# Substitutions at the interface between an antibody Fv and a tail terminator protein

Tail terminator target: MKPPDLHTLVAHHLAELLGVPVVSTRPEGETAPSKFVRIISTGGAGRYGRVFQGIQLTISSYAGSAATARDLAMQVDEAMNGLPVSPLPVSKVTGNTPSDDPDPQTDQARYSATYQLTTLIS

Starting Fv: VH: QVQLVESGGGSVQPGRSLRLSCEASGFTFGINTMHWVRQPPGKGLEWVSSINNNGGETAYADSVKGRFTISRDNARNSLYLQMNSLRLEDTAFYYCAKLPYIHLYLDNVEDYWGQGTLVTVSS VL: QSVLTQPPSASGTPGQRVTISCSGSSSISDDVVFYWYQQLPGTAPKLLIYRDNKRPSGVPDRFSGSRSGTSASLAISGLRSEDEADYYCAATSESNRYAWVFGTGTKVTVL

The site comprises a helical stretch of the target from T8 to L17, the adjoining loop from G19 to S24, and a second loop at P87–P89. In the starting design, heavy-chain CDR-H1 meets the helix and the second loop, while CDR-H3 covers the helix and runs alongside the first loop. Residues are numbered sequentially along each chain, not by an antibody scheme.

All structures and effects on binding described here are computed predictions, not laboratory measurements. Each trial modifies the incumbent, the best design so far, and is compared with it.

## 1. Heavy-chain T28F

Heavy-chain T28F is predicted to improve binding and is carried forward. The threonine in CDR-H1 rests against target P87, whereas phenylalanine reaches target L9, L88 and P89. The larger nonpolar side chain probably covers this hydrophobic patch better. Elsewhere, heavy-chain H103 gains a hydrogen bond to the backbone of target G19, and heavy-chain Y105 loses its backbone bond with target S24.

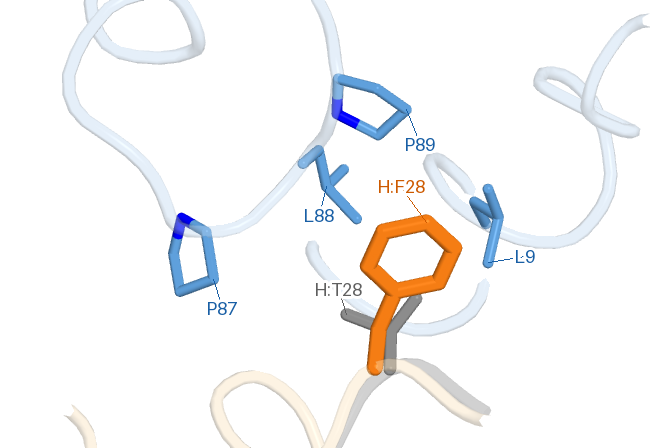
Heavy-chain T28F with target L9, P87, L88 and P89, showing the old side chain in gray, the new one in orange and target residues in blue. Here and below, any dashes link polar atoms that lie close in one sampled model; the text goes by what most predictions agree on, which may be fewer bonds.

## 2. Heavy-chain Y101F, Y105I and L106I

Together, heavy-chain Y101F, Y105I and L106I in CDR-H3 improve predicted binding, and all three enter the incumbent. Position 101 keeps its contacts with target A15 and E16 without the hydroxyl. Position 105 leaves target P21, retains V22 and V23, and recovers the backbone hydrogen bond with S24. Position 106 keeps target T8 but loses A11, and the bond from heavy-chain H103 to target G19 disappears. Beta-branched isoleucine may favor the extended backbone that pairs with the target loop, although no single substitution can be credited.

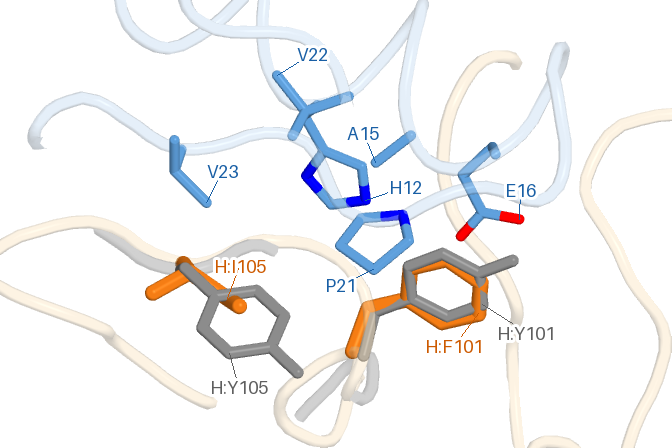
Heavy-chain Y105I and Y101F with target H12, A15, E16 and P21–V23.

## 3. Heavy-chain H103I and light-chain R97N

Combining heavy-chain H103I with light-chain R97N is predicted to impair binding, so the incumbent stands. Isoleucine preserves the histidine's contacts with target G19–V22 and adds A15, while heavy-chain N53 settles against target E16. In CDR-L3, asparagine loses the arginine's marginal contact with target G19. These contacts do not explain the decline, and either substitution could be responsible.

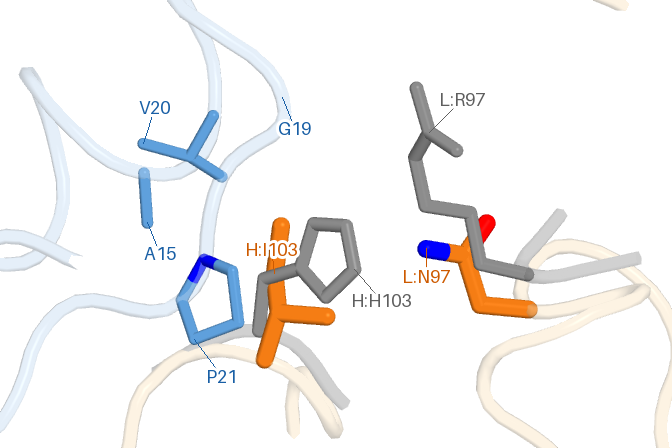
Heavy-chain H103I and light-chain R97N with target A15 and G19–P21.

## 4. Heavy-chain N52K, F101I and I106R

Heavy-chain N52K, F101I and I106R are predicted to impair binding severely and are discarded. In the incumbent, position 52 grazes target E16, position 101 lies against target A15 and E16, and position 106 meets target T8. The variant cannot be placed reliably on the target. Losing the aromatic ring or adding two long cationic side chains could each contribute.

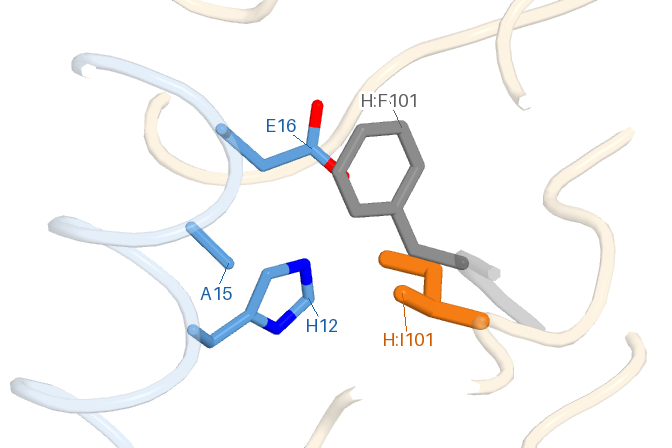
Heavy-chain F101I with target H12, A15 and E16.

## 5. Heavy-chain F28W

Heavy-chain F28W impairs predicted binding, and phenylalanine stays. Tryptophan still reaches target L9 and P89 but loses L88. New contacts from heavy-chain I31 to target L9 and from heavy-chain L104 to target A15 do not compensate. The indole may be too bulky to sit well on this patch.

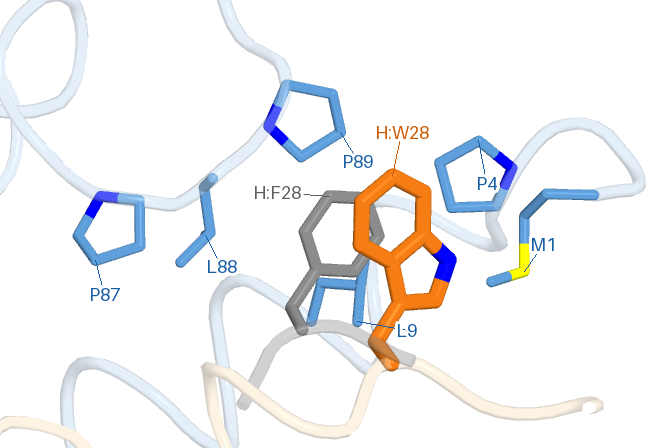
Heavy-chain F28W with target L9 and P87–P89.

## 6. Light-chain R97K

Light-chain R97K leaves predicted binding essentially unchanged and is not adopted. Arginine only brushes target G19, and lysine makes no persistent contact, suggesting that this peripheral interaction contributes little.

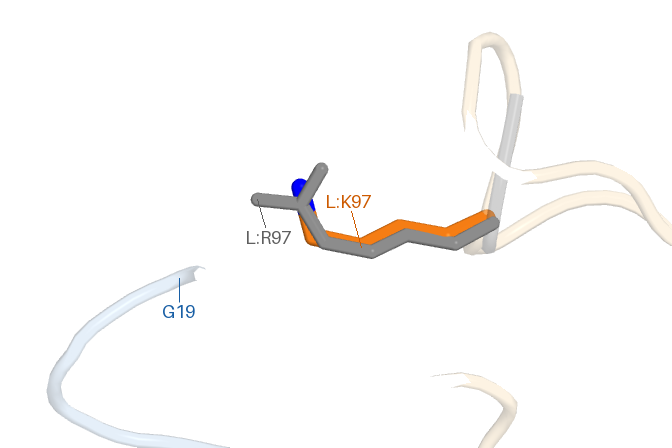
Light-chain R97K with target G19.

## 7. Heavy-chain L104M

Heavy-chain L104M is predicted to impair binding greatly, leaving the incumbent in place. Methionine keeps the leucine's contacts with target A11 and H12 and adds T8, while heavy-chain H103 gains a hydrogen bond to the backbone of target V20. The contacts do not account for so large a loss, though a longer, more flexible side chain may fit poorly against the helix.

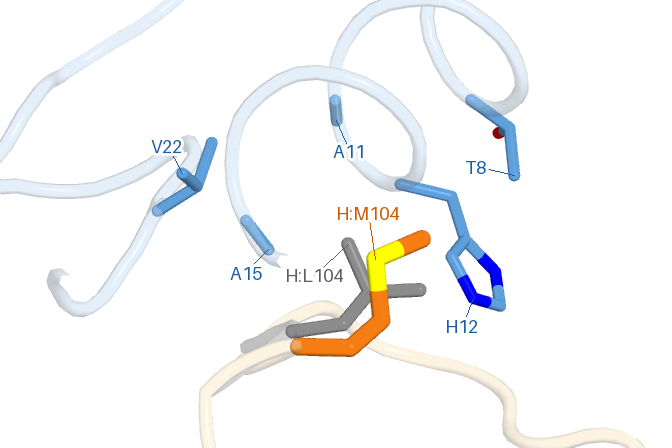
Heavy-chain L104M with target T8, A11, H12, A15 and V22.

## 8. Heavy-chain N52R

With heavy-chain N52R, predicted binding is impaired, and asparagine is retained. Arginine turns a glancing CDR-H2 contact with target E16 into a hydrogen bond to that residue's backbone, but heavy-chain F28 loses target L88. No salt bridge appears, and the new bond may not repay the cost of accommodating a large charged group.

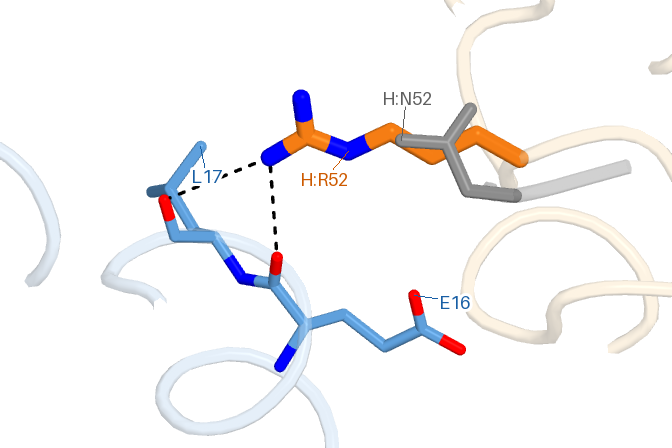
Heavy-chain N52R with target E16 and L17.

## 9. Heavy-chain N32D

Heavy-chain N32D is predicted to impair binding and is set aside. Like asparagine, aspartate hydrogen-bonds to target H12, and it also presses against that residue. Heavy-chain I31 gains target L9, while heavy-chain F28 loses target L88. Since the hydrogen bond survives, the penalty may come from this shift or from a negative charge near target E16.

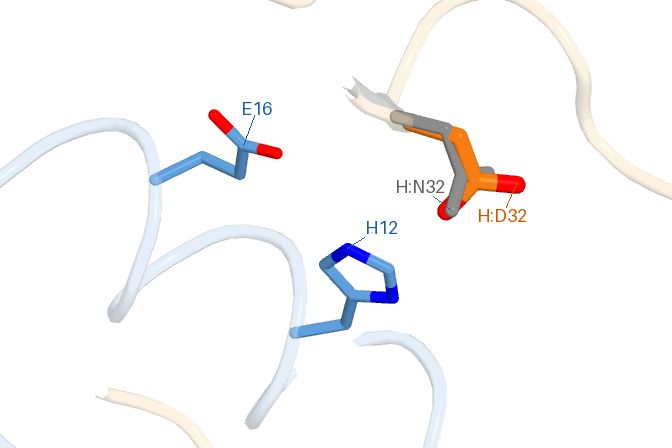
Heavy-chain N32D with target H12 and E16.

## 10. Heavy-chain H103L

Heavy-chain H103L is predicted to improve binding and joins the incumbent. Both residues lie against target G19, V20 and P21 and pair with the backbone of V22, so the contacts alone do not explain the gain. Leucine plausibly matches this nonpolar loop better than the polar imidazole does. The contrast with isoleucine in trial 3 could reflect side-chain shape or the accompanying light-chain substitution.

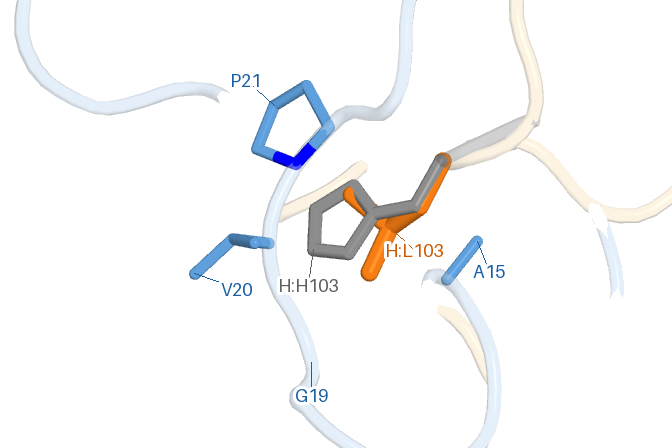
Heavy-chain H103L with target A15 and G19–P21.

## 11. Heavy-chain L103S

Heavy-chain L103S sharply impairs predicted binding, so leucine remains. Whereas leucine covers target G19–P21 and makes a backbone bond with V22, the serine variant yields no dependable binding geometry. A small polar side chain presumably removes the nonpolar contact that supports this backbone pairing.

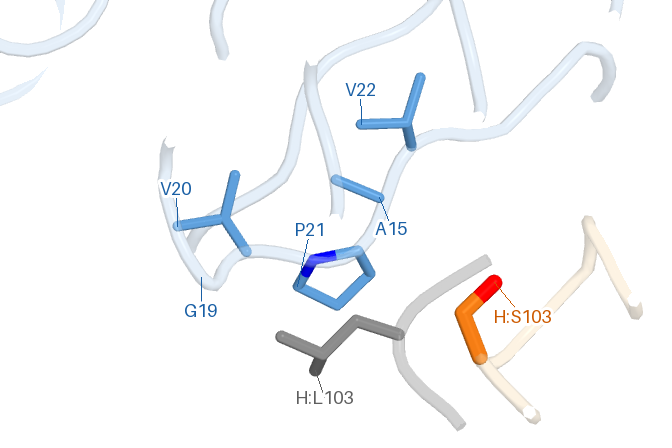
Heavy-chain L103S with target A15 and G19–V22.

## 12. Heavy-chain N53I and L104T

The pairing of heavy-chain N53I and L104T is predicted to improve binding, and both are kept. In CDR-H2, isoleucine sits against target E16 and L17, which asparagine only skims. Threonine gives up the leucine's contact with target A11 but stays against H12 and adds a hydrogen bond to it. Target H12 also gains a hydrogen bond with the backbone of heavy-chain I31 and contact with heavy-chain F101. Better coverage of the helix end and fuller engagement of the histidine may both help, but their contributions are not separated.

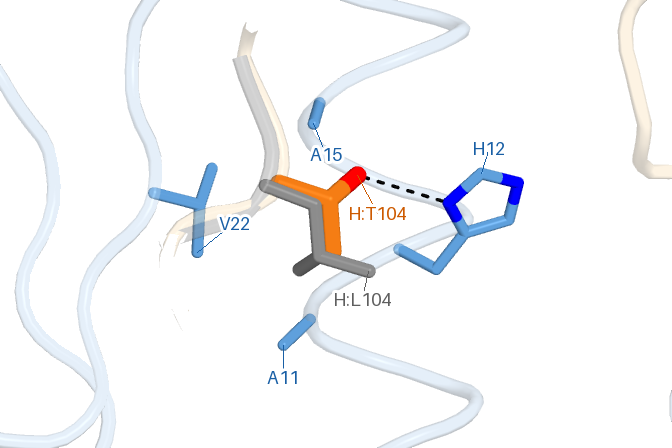
Heavy-chain L104T with target A11, H12, A15 and V22.

## 13. Heavy-chain F28L

After heavy-chain F28L, predicted binding is about the same, and the incumbent keeps phenylalanine. Leucine holds target L9 and L88 but not P89, and heavy-chain I31 loses target H13. An aromatic ring thus seems dispensable if a hydrophobic side chain reaches both target leucines.

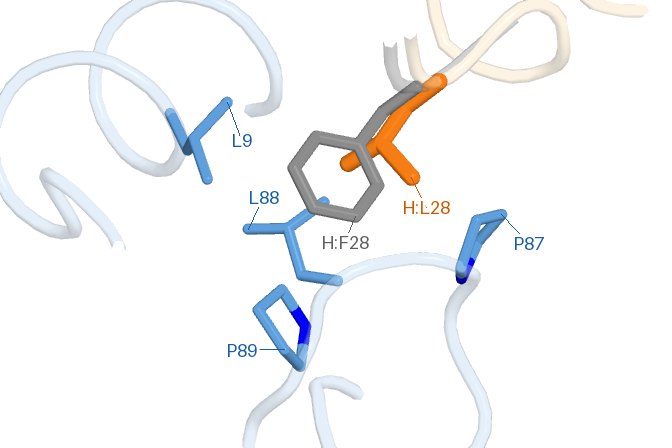
Heavy-chain F28L with target L9 and P87–P89.

## 14. Heavy-chain I105M with light-chain K54D and R97H

Heavy-chain I105M with light-chain K54D and R97H has no appreciable effect on predicted binding, and none is carried forward. Methionine retains target V22 and V23 and adds P21, but loses the backbone bond with S24. Heavy-chain I106 gains target V23. Neither new light-chain residue contacts the target consistently. The gains and losses along the target loop may offset one another.

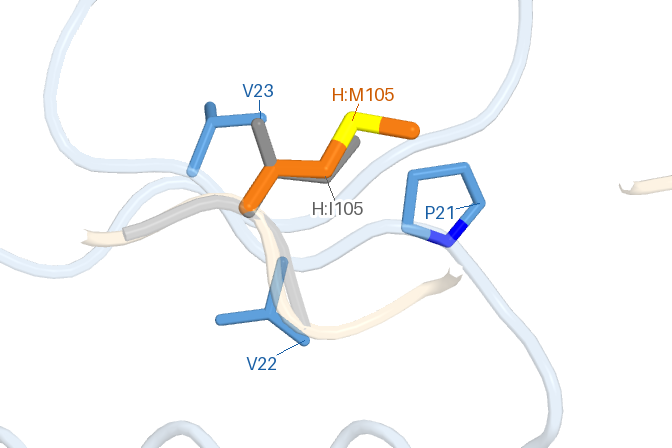
Heavy-chain I105M with target P21, V22 and V23.

## 15. Heavy-chain I31R

Heavy-chain I31R is predicted to impair binding and is not retained. Arginine keeps the backbone bond to target H12 and the contacts with H13 and P87, and adds a hydrogen bond to H13. Heavy-chain F28 also gains target P87. However, the isoleucine's packing against target H12 and L88 is lost, which suggests that compact nonpolar contact matters more here than an extra polar bond.

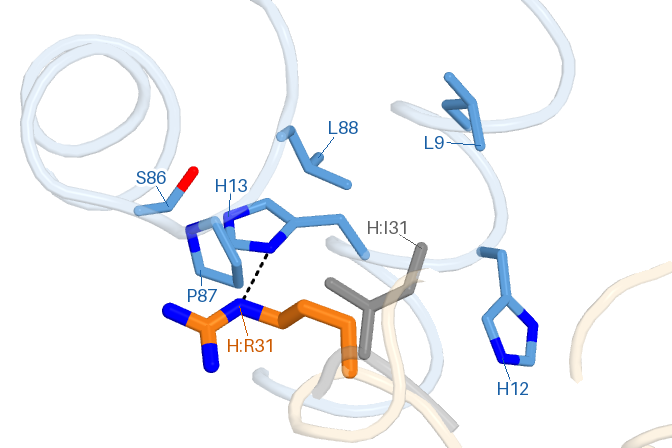
Heavy-chain I31R with target H12, H13, P87 and L88.

## 16. Heavy-chain N32K

For heavy-chain N32K, the prediction is a large impairment of binding, and the incumbent is unchanged. Lysine loses the asparagine's hydrogen bond to target H12 and makes only faint contact with H12 and E16. Added contacts from heavy-chain I106 to target V23 and from heavy-chain N108 to target T8 do not make up for it. Lysine is probably too long to reproduce the bond.

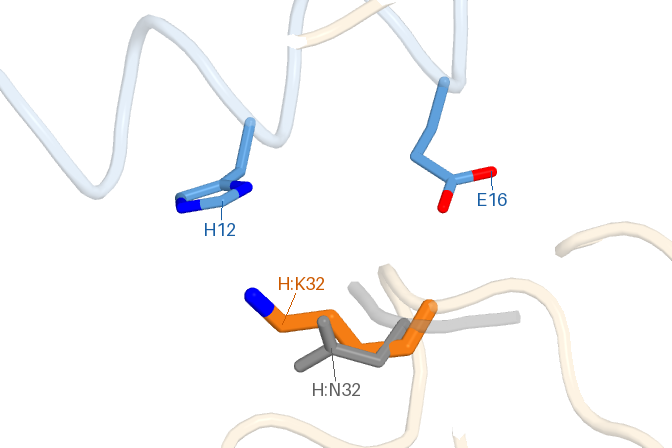
Heavy-chain N32K with target H12 and E16.

## 17. Heavy-chain F28N, I31R and N32S

Heavy-chain F28N, I31R and N32S together are predicted to impair binding severely, and all are dropped. The original residues cover target L9, H13 and P87–P89 and hydrogen-bond to H12, whereas the variant has no reliably modelled placement. I31R is already unfavorable alone, and a polar residue at 28 and a shorter one at 32 may further weaken the hold of CDR-H1.

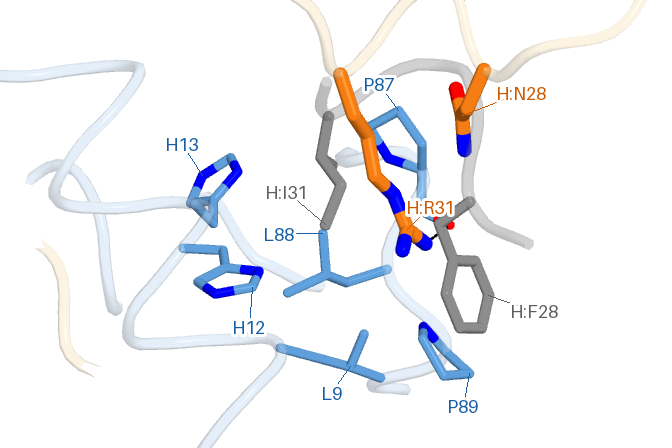
Heavy-chain I31R and F28N with target L9, H12, H13 and P87–P89.

## The final design and what the target favors

The best design is the incumbent from trial 12, carrying heavy-chain T28F, N53I, Y101F, H103L, L104T, Y105I and L106I with an unchanged light chain. It is predicted to bind far better than the starting Fv, and its interface is modelled with confidence.

Final Fv: VH: QVQLVESGGGSVQPGRSLRLSCEASGFFFGINTMHWVRQPPGKGLEWVSSININGGETAYADSVKGRFTISRDNARNSLYLQMNSLRLEDTAFYYCAKLPFILTIIDNVEDYWGQGTLVTVSS VL: QSVLTQPPSASGTPGQRVTISCSGSSSISDDVVFYWYQQLPGTAPKLLIYRDNKRPSGVPDRFSGSRSGTSASLAISGLRSEDEADYYCAATSESNRYAWVFGTGTKVTVL

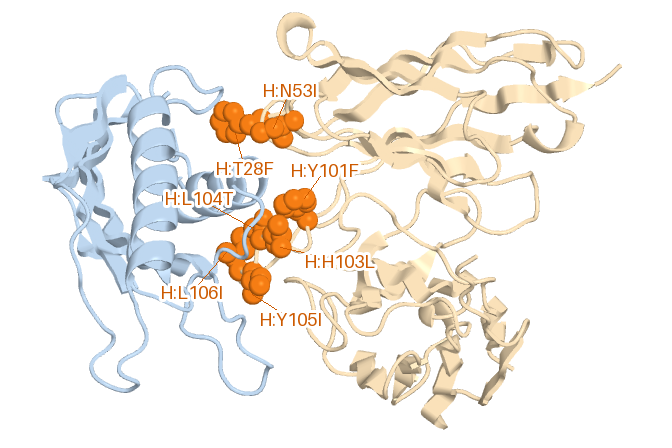
The final complex, with the target in pale blue, the binder in pale orange and side chains that differ from the start as orange spheres.

The predictions favor a heavy-chain interface with short polar side chains facing target H12 and E16, surrounded by well-fitted hydrophobic ones. Heavy-chain N32, T104 and the backbone of I31 hydrogen-bond to target H12, while heavy-chain T33, which is never varied, bonds to target E16.

Around this center, the target patch formed by L9 and P87–P89 favors phenylalanine or leucine at heavy-chain position 28 and isoleucine at 31. The target G19–S24 loop favors leucine at heavy-chain position 103, with backbone pairing through positions 103 and 105. Heavy-chain I53, F101 and I106 add nonpolar cover along the helix, although these, like T104 and I105, are supported only in combination.

The predictions argue against tryptophan at heavy-chain position 28, serine at 103, methionine at 104, and the charged residues tried at 31, 32 and 52. The light-chain substitutions tried offer no predicted gain. Additional contacts alone are a poor guide, as several variants gain them while losing predicted binding.